# Nanobody mutations against a DUF4878 protein

Target, a DUF4878 domain-containing protein from Geodermatophilus aquaeductus: MVLVTAGVAAWLTFTDAHRSPRAVAEAFLTANERHDWAASWELLCRSEQLRHESFAMWSDVQDLRVEIRSPALEGETVTVEDVRPNERSARPSYVIDLEHDLGSAVYFDTLLVVEEDGEYRACGQP

Starting nanobody: EVQLVESGGGLVRAGGSLRLSCAASLRTHSSGDNIIGWFRQDPGKEREFVAAIALSDDDTSYPDSVKGRFTISKDNARNAVYLQMNNLKPEDTAVYYCAVIRVFPRFIFSRIYWGQGTQVTVSS

Residues are numbered sequentially along each chain, without an antibody numbering scheme. The site ran along the target's helical residues from Arg51 to Arg69, which met all three CDRs and part of the framework. CDR3 also reached a largely hydrophobic patch around target Phe28 and Leu44.

All structures and changes in binding described here were computed, and none was measured. Every mutation was in the binder, and each trial was built on and compared with the best design so far.

## CDR3 and its neighbouring loops

Trial 1 made Ala54→Gly and Phe109→Pro. Ala54 had grazed target Ile68 and Arg69, while Phe109 lay against target Phe28, Leu44, Glu48, Cys123 and Gly124. The pair was predicted to weaken binding. Proline kept only Phe28 of those partners and met target Asn32 and Trp58 instead, perhaps leaving the patch underfilled.

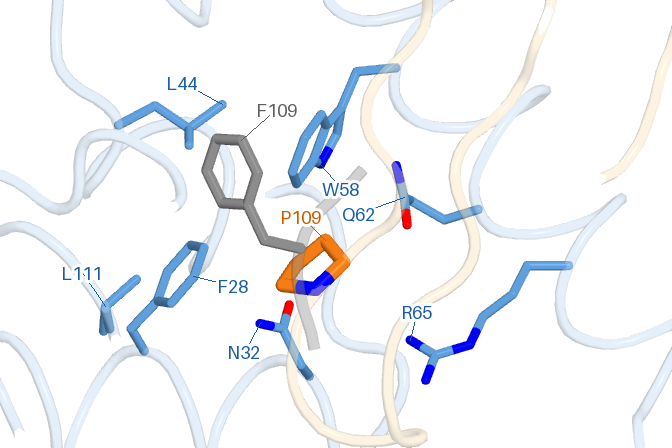
Phe109→Pro near target Phe28, Leu44 and Trp58, with the old side chain gray, the new one orange and target residues blue. These views use one predicted model apiece and draw its polar contacts as dashes; the text goes by what most predictions agree on, which may be fewer bonds.

Trial 2 combined Ser61→Tyr and Phe107→Leu. Ser61 had hydrogen-bonded to target Glu67, and Phe107 had rested on target Arg69 and Leu73, with backbone bonds to Asn32 and Arg65. The variant was expected to be a much weaker binder. Tyr61 packed without the hydrogen bond, Leu107 only brushed Asn32, and binder Asp33 lost its salt bridge to Arg69. Any of these losses could have contributed.

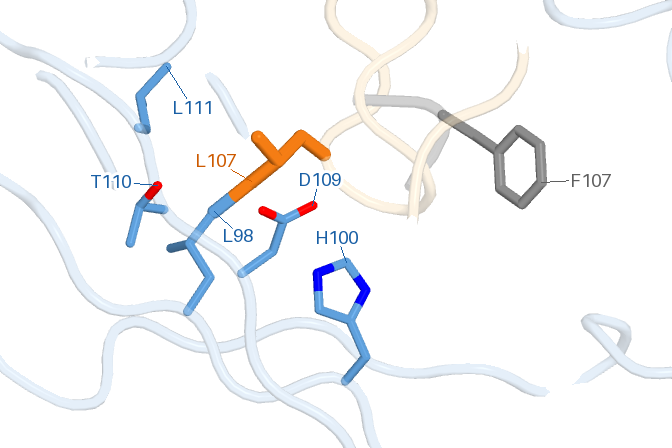
Phe107→Leu near target Leu98, His100 and Asp109, with the old binder laid onto the new pose.

In trial 3, Ile35→Val and Ile101→Leu changed residues that touched target Ile68 and Val61, respectively. Binding was predicted to weaken sharply. Both contacts survived and Leu101 added target Leu64, so the local packing offered little explanation, although binder Pro105 and Phe107 lost some partners.

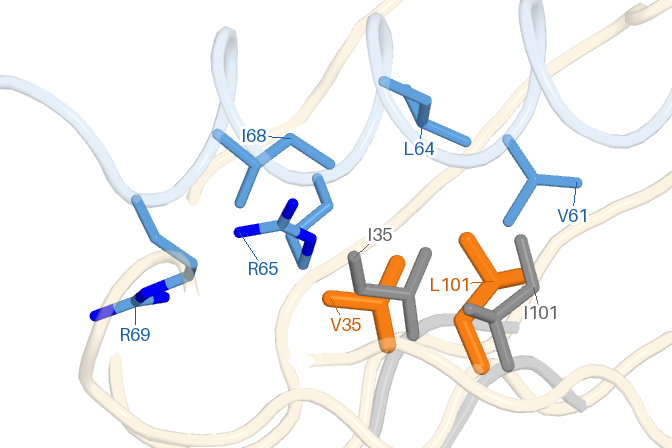
Ile35→Val and Ile101→Leu beside target Val61, Leu64 and Ile68.

Trial 4 introduced Val103→Phe and Ser110→Phe. The valine had touched target Arg65, and the serine had hydrogen-bonded to target Gln62. These mutations were predicted to strengthen binding and were carried forward. Phe103 spread across target Val61, Arg65 and Arg69. Phe110 packed against target His52, Trp58, Val61 and Gln62, with a backbone bond to His52. The rings probably buried more nonpolar surface, though their separate contributions were unknown.

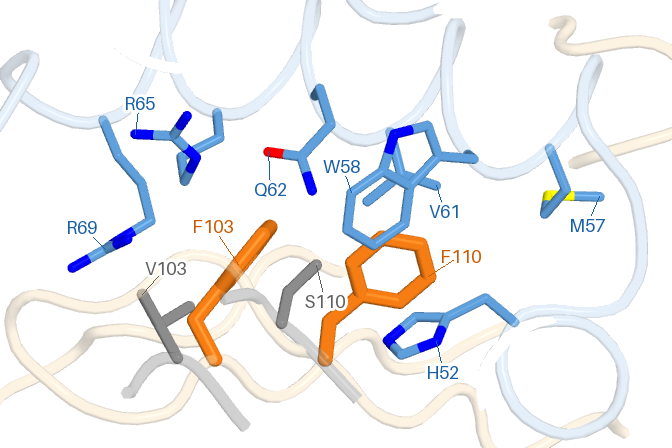
Ser110→Phe and Val103→Phe among target His52, Trp58, Val61, Arg65 and Arg69.

Trial 5 made Ser61→Ala, Ile108→Val and Phe110→Gly. Ser61 had bonded to target Glu67, Ile108 now lay on target Phe28, Asn32, Trp58 and Gln62, and Phe110 sat between His52 and Val61. A far weaker binder was expected. The Glu67 bond disappeared, Val108 moved toward target Leu29, and Gly110 made only backbone bonds. Removing so much side chain plausibly left the loop poorly seated.

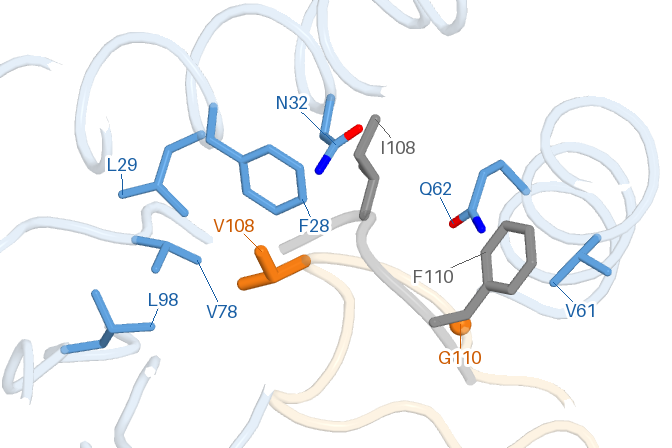
Ile108→Val and Phe110→Gly near target Phe28, Leu29 and Gln62, with the old binder laid onto the new pose.

## Contacts around target Arg51 and the helix face

Trial 6 paired Pro105→Lys with Arg111→Tyr. Pro105 had only skimmed target Asp109, and Arg111 had sat near the like charge of target Arg51. Predicted binding was essentially unchanged, and neither mutation was kept. Lys105 formed no salt bridge, while Tyr111 packed on Arg51. Any relief of charge repulsion was apparently small or offset.

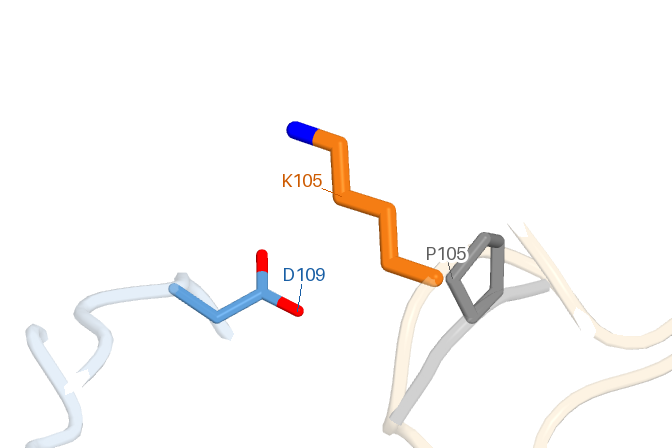
Pro105→Lys beside target Asp109.

Trial 7 brought Thr60→Tyr, Ser61→Asn and Ile112→Lys. Thr60 had lightly touched target Glu67 and Ile68, Ser61 had bonded to Glu67, and Ile112 had rested on target Met57. The set was predicted to weaken binding greatly. Tyr60 found no stable partner and Asn61 lost the bond. Lys112 gained a salt bridge to target Glu53, but binder Phe109 and Phe110 lost contacts with target His52, possibly outweighing it.

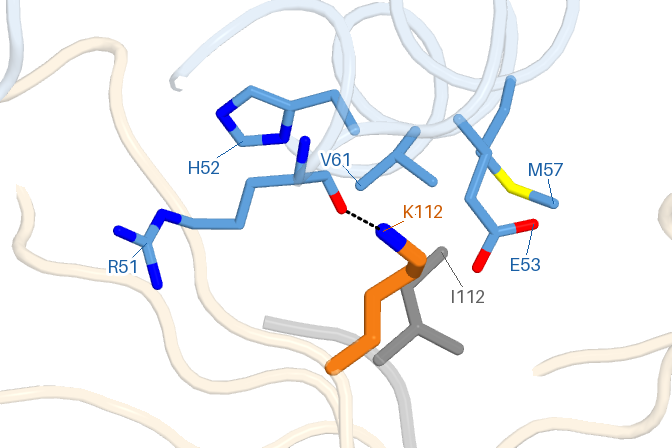
Ile112→Lys near target Arg51, Glu53 and Met57.

Trial 8 made Ile53→Tyr, Thr60→Met and Ile101→Trp. The first two residues had grazed target Ile68, and Ile101 had packed on target Val61. This design was expected to be a much weaker binder. Tyr53 and Met60 made no lasting contact. Trp101 reached target Leu64, while binder Ile35 lost Leu64 and Arg69, suggesting that the new shape disturbed neighbouring packing.

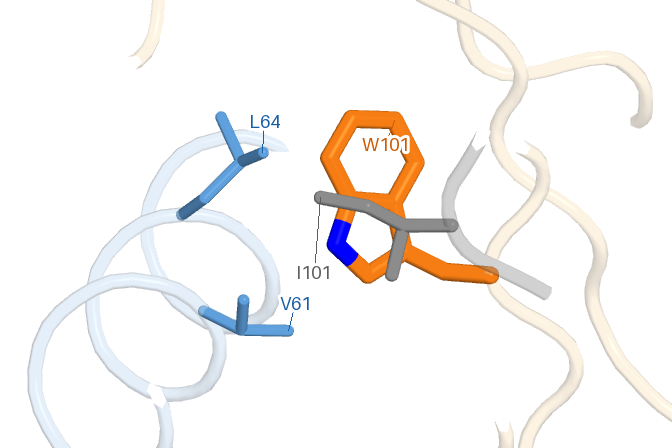
Ile101→Trp against target Val61 and Leu64.

## The Phe28 patch and the His52–Trp58 surface

Trial 9 combined Gly32→Glu, Phe109→Leu and Ile112→His. Gly32 had brushed target Arg69, Phe109 had touched target Phe28, Leu44, Glu48, His52, Leu111 and Gly124, and Ile112 had lain on target Met57. A large weakening of binding was predicted. Glu32 made a backbone bond to Arg69, Leu109 touched only Phe28, Gly124 and target Trp58, and His112 left Met57 for target Arg51 and Glu53. The polar gains may not have repaid the lost packing.

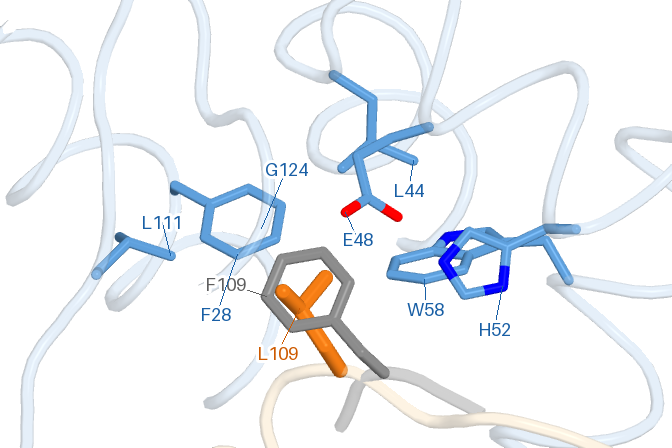
Phe109→Leu among target Phe28, Leu44, Trp58 and Gly124.

Trial 10 made Phe110→Ile and Arg111→Glu, where the ring had covered target His52, Trp58, Val61 and Gln62 and the arginine had neighboured target Arg51. Binding was predicted to weaken substantially. Ile110 kept the same partners, though perhaps with a poorer fit than a flat ring. Despite its opposite charge, Glu111 hardly touched Arg51.

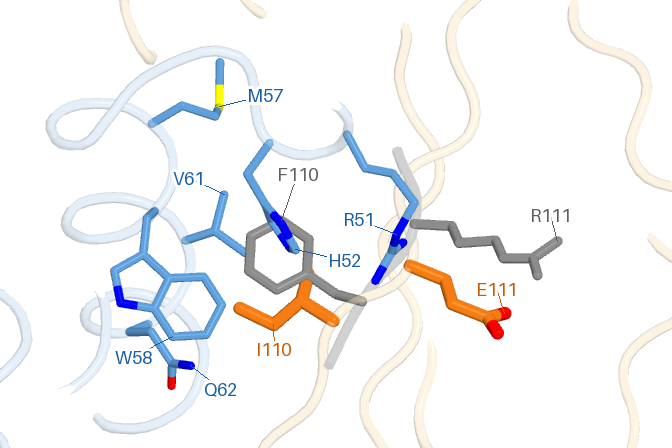
Phe110→Ile and Arg111→Glu near target Arg51, His52 and Trp58.

Trial 11 introduced Ile35→Thr, Ile53→Arg and Phe109→Gly. Ile35 had packed on target Leu64, Ile68 and Arg69, Ile53 had skimmed Ile68, and Phe109 had occupied the target's Phe28 patch. The variant was expected to bind about equally well and was not kept. All three new residues made only glancing contacts, but the pose shifted and binder Phe39, Asp59 and Ser61 gained partners. That rearrangement may have compensated, so Phe109 was not indispensable in every pose.

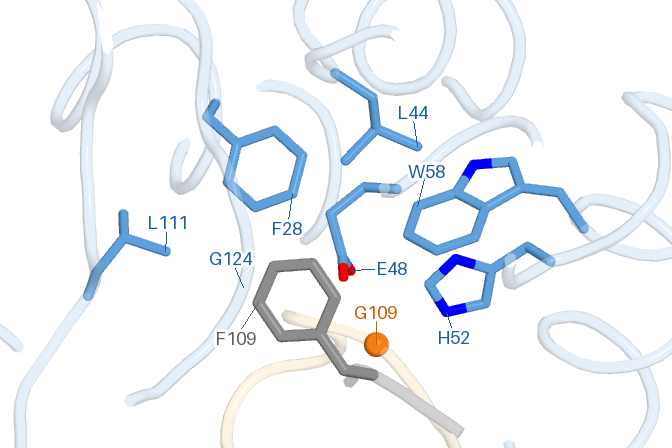
Phe109→Gly near target Phe28, Leu44 and His52.

## CDR3 from target Arg65 to Gln125

Trial 12 made Thr60→Ala, Phe103→Val and Arg106→Glu. Thr60 had grazed target Glu67 and Ile68, Phe103 had spanned target Val61, Arg65 and Arg69, and Arg106 had rested on target Tyr107. The combination was predicted to weaken binding severely. Ala60 had no steady partner, Val103 retained only Arg65, and Glu106 lay near the acidic target Asp109. Lost packing and repulsion were both plausible causes.

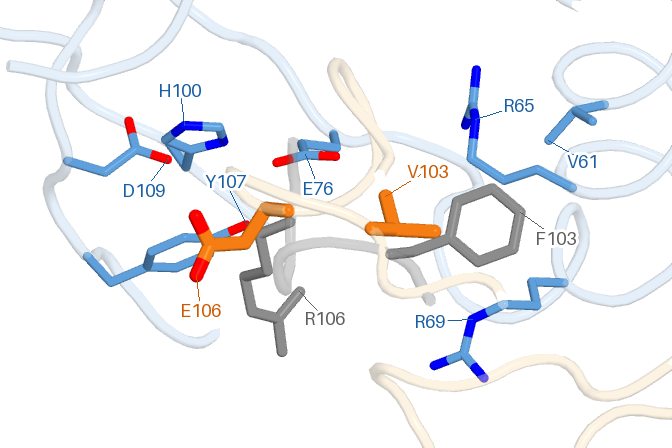
Arg106→Glu and Phe103→Val near target Arg65, Tyr107 and Asp109.

Trial 13 combined Phe107→Ser, Ile108→Pro and Arg111→Tyr. Phe107 had lain on target Gln125, Ile108 on target Phe28, Asn32, Trp58 and Gln62, and Arg111 near target Arg51. The result was expected to be a stronger binder and became the best design so far. Ser107 hydrogen-bonded to Gln125, Pro108 kept most of the packing and a backbone bond to Gln62, and Tyr111 lay against Arg51. Proline may also have stiffened the loop. Since Tyr111 had brought no net gain alongside Lys105, it could not be credited alone.

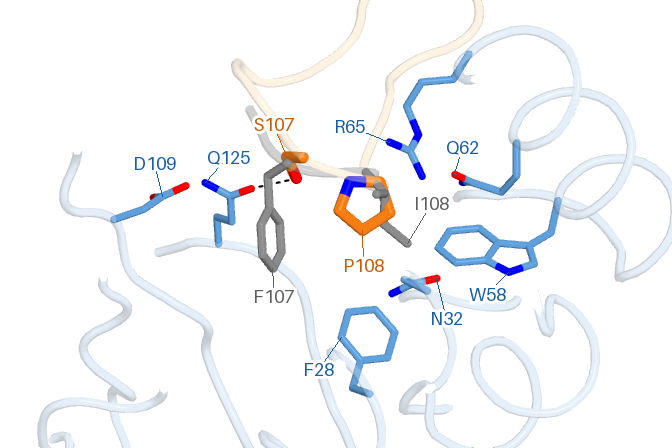
Ile108→Pro and Phe107→Ser near target Phe28, Trp58, Gln62 and Gln125.

Trial 14 made Ser107→Gln and Phe110→Thr. Ser107 had bonded to target Gln125, and Phe110 had packed on target His52, Trp58 and Val61. Much weaker binding was predicted. Gln107 bonded to target Asp109 and Thr110 instead. The binder's new threonine bonded to His52 but packed only on Val61, so polar contacts seemed a poor exchange for the ring.

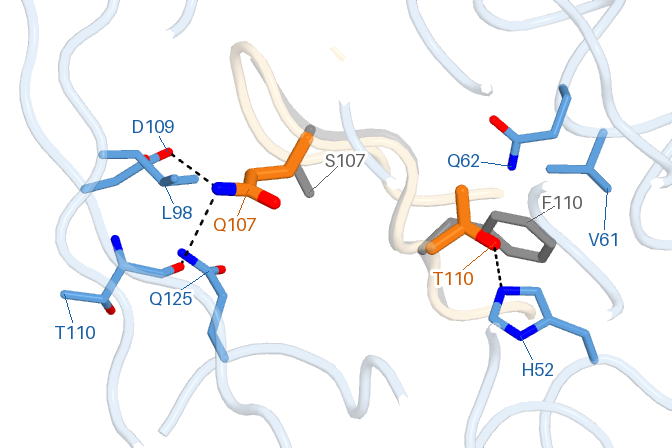
Phe110→Thr and Ser107→Gln near target His52, Val61, Asp109 and Gln125.

## Target His52 and the flanking contacts

Trial 15 paired Phe110→Ile with Ile112→Val. Phe110 had covered target His52, Trp58 and Val61, whereas Ile112 had only brushed target Glu53 and Met57. The pair was predicted to weaken binding greatly. Val112 merely grazed Val61, and Ile110 left His52 and Trp58 for target Gln62 and Arg65, though its backbone bonds held. Binder Phe103, Pro108 and Phe109 also lost contacts, suggesting that the ring had supported its neighbours.

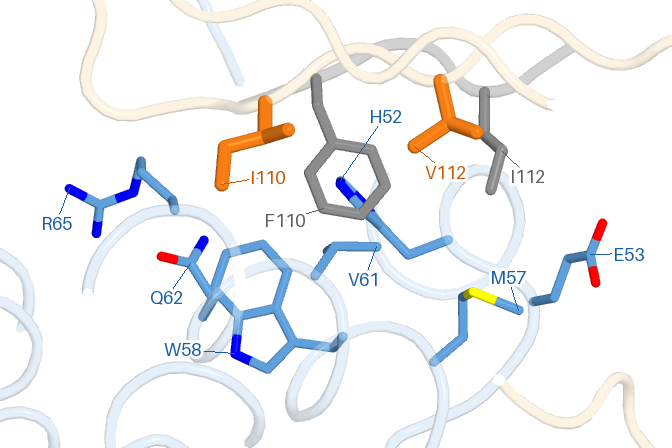
Phe110→Ile and Ile112→Val near target His52, Met57, Trp58 and Val61.

Trial 16 made Asp33→Glu and Phe110→Val, replacing the salt-bridge partner of target Arg69 and the ring on target His52, Trp58 and Val61. A weaker binder was expected. Glu33 preserved the bridge, while Val110 packed only on Val61, making the missing ring the likelier cause.

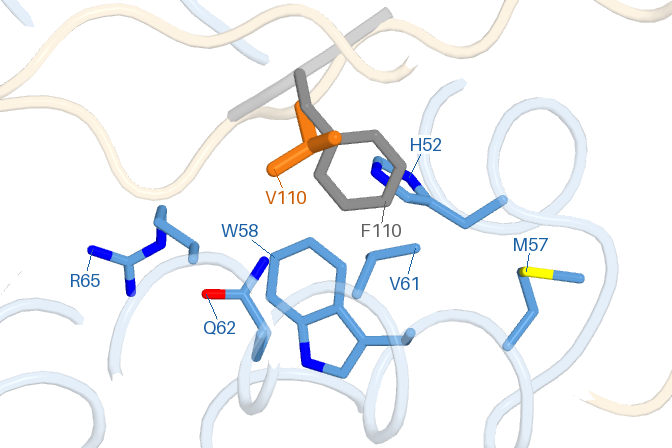
Phe110→Val near target His52, Trp58 and Val61.

Trial 17 introduced Ala52→Glu, Ser107→Pro and Tyr111→Trp, at residues that had contacted target Leu64, Gln125 and Arg51, respectively. Binding was predicted to weaken greatly, and the complex could not be modelled with confidence. A charge against Leu64 or the loss of serine's hydroxyl might have been responsible, but no reliable contacts were available to check this.

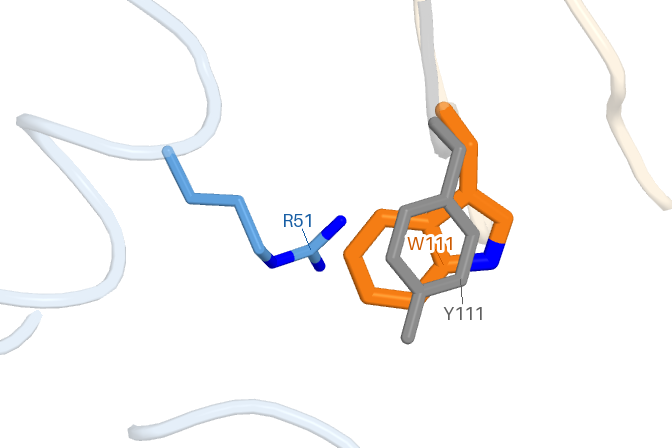
Tyr111→Trp beside target Arg51, with the variant laid onto the earlier design's pose.

## What the target favors

The best design overall came from trial 13 and carried Val103→Phe, Phe107→Ser, Ile108→Pro, Ser110→Phe and Arg111→Tyr. It was expected to be a far stronger binder than the starting nanobody, and its interface was modelled with confidence.

Final nanobody: EVQLVESGGGLVRAGGSLRLSCAASLRTHSSGDNIIGWFRQDPGKEREFVAAIALSDDDTSYPDSVKGRFTISKDNARNAVYLQMNNLKPEDTAVYYCAVIRFFPRSPFFYIYWGQGTQVTVSS

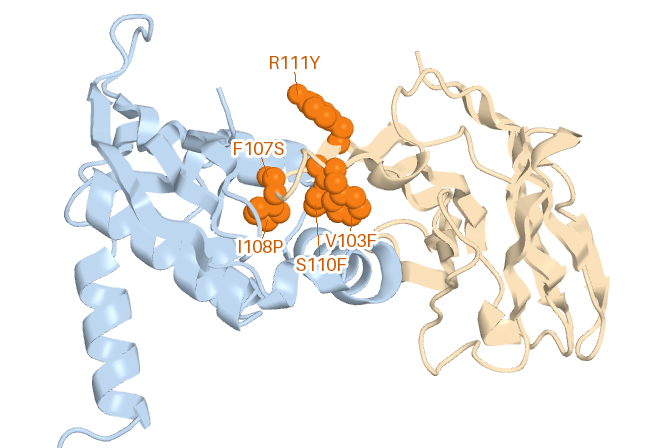
The whole final complex, with the target pale blue, the binder pale orange and side chains that differ from the start as orange spheres.

The predictions favored an aromatic CDR3: Phe110 on target His52, Trp58 and Val61, Phe103 along target Arg65 and Arg69, and, in this pose, Phe109 on target Phe28 and Leu44. A small hydrogen-bonding Ser107, a rigid Pro108 and an uncharged Tyr111 worked well as a set. Around this core, the favored design kept hydrophobic Ile35, Ala52 and Ile101 on the target's Val61–Ile68 face, Ser61 bonded to target Glu67, and salt bridges from Asp33 to target Arg69 and from Arg106 to target Glu76.

The predictions argued most consistently against replacing Phe110 with a smaller, nonaromatic residue. Variants that replaced Ser61 or Ile101, or placed an acid at binder position 106, also fared poorly, and added polar contacts generally did not repay lost packing. Because mutations were always made together, these preferences for individual positions remained inferences.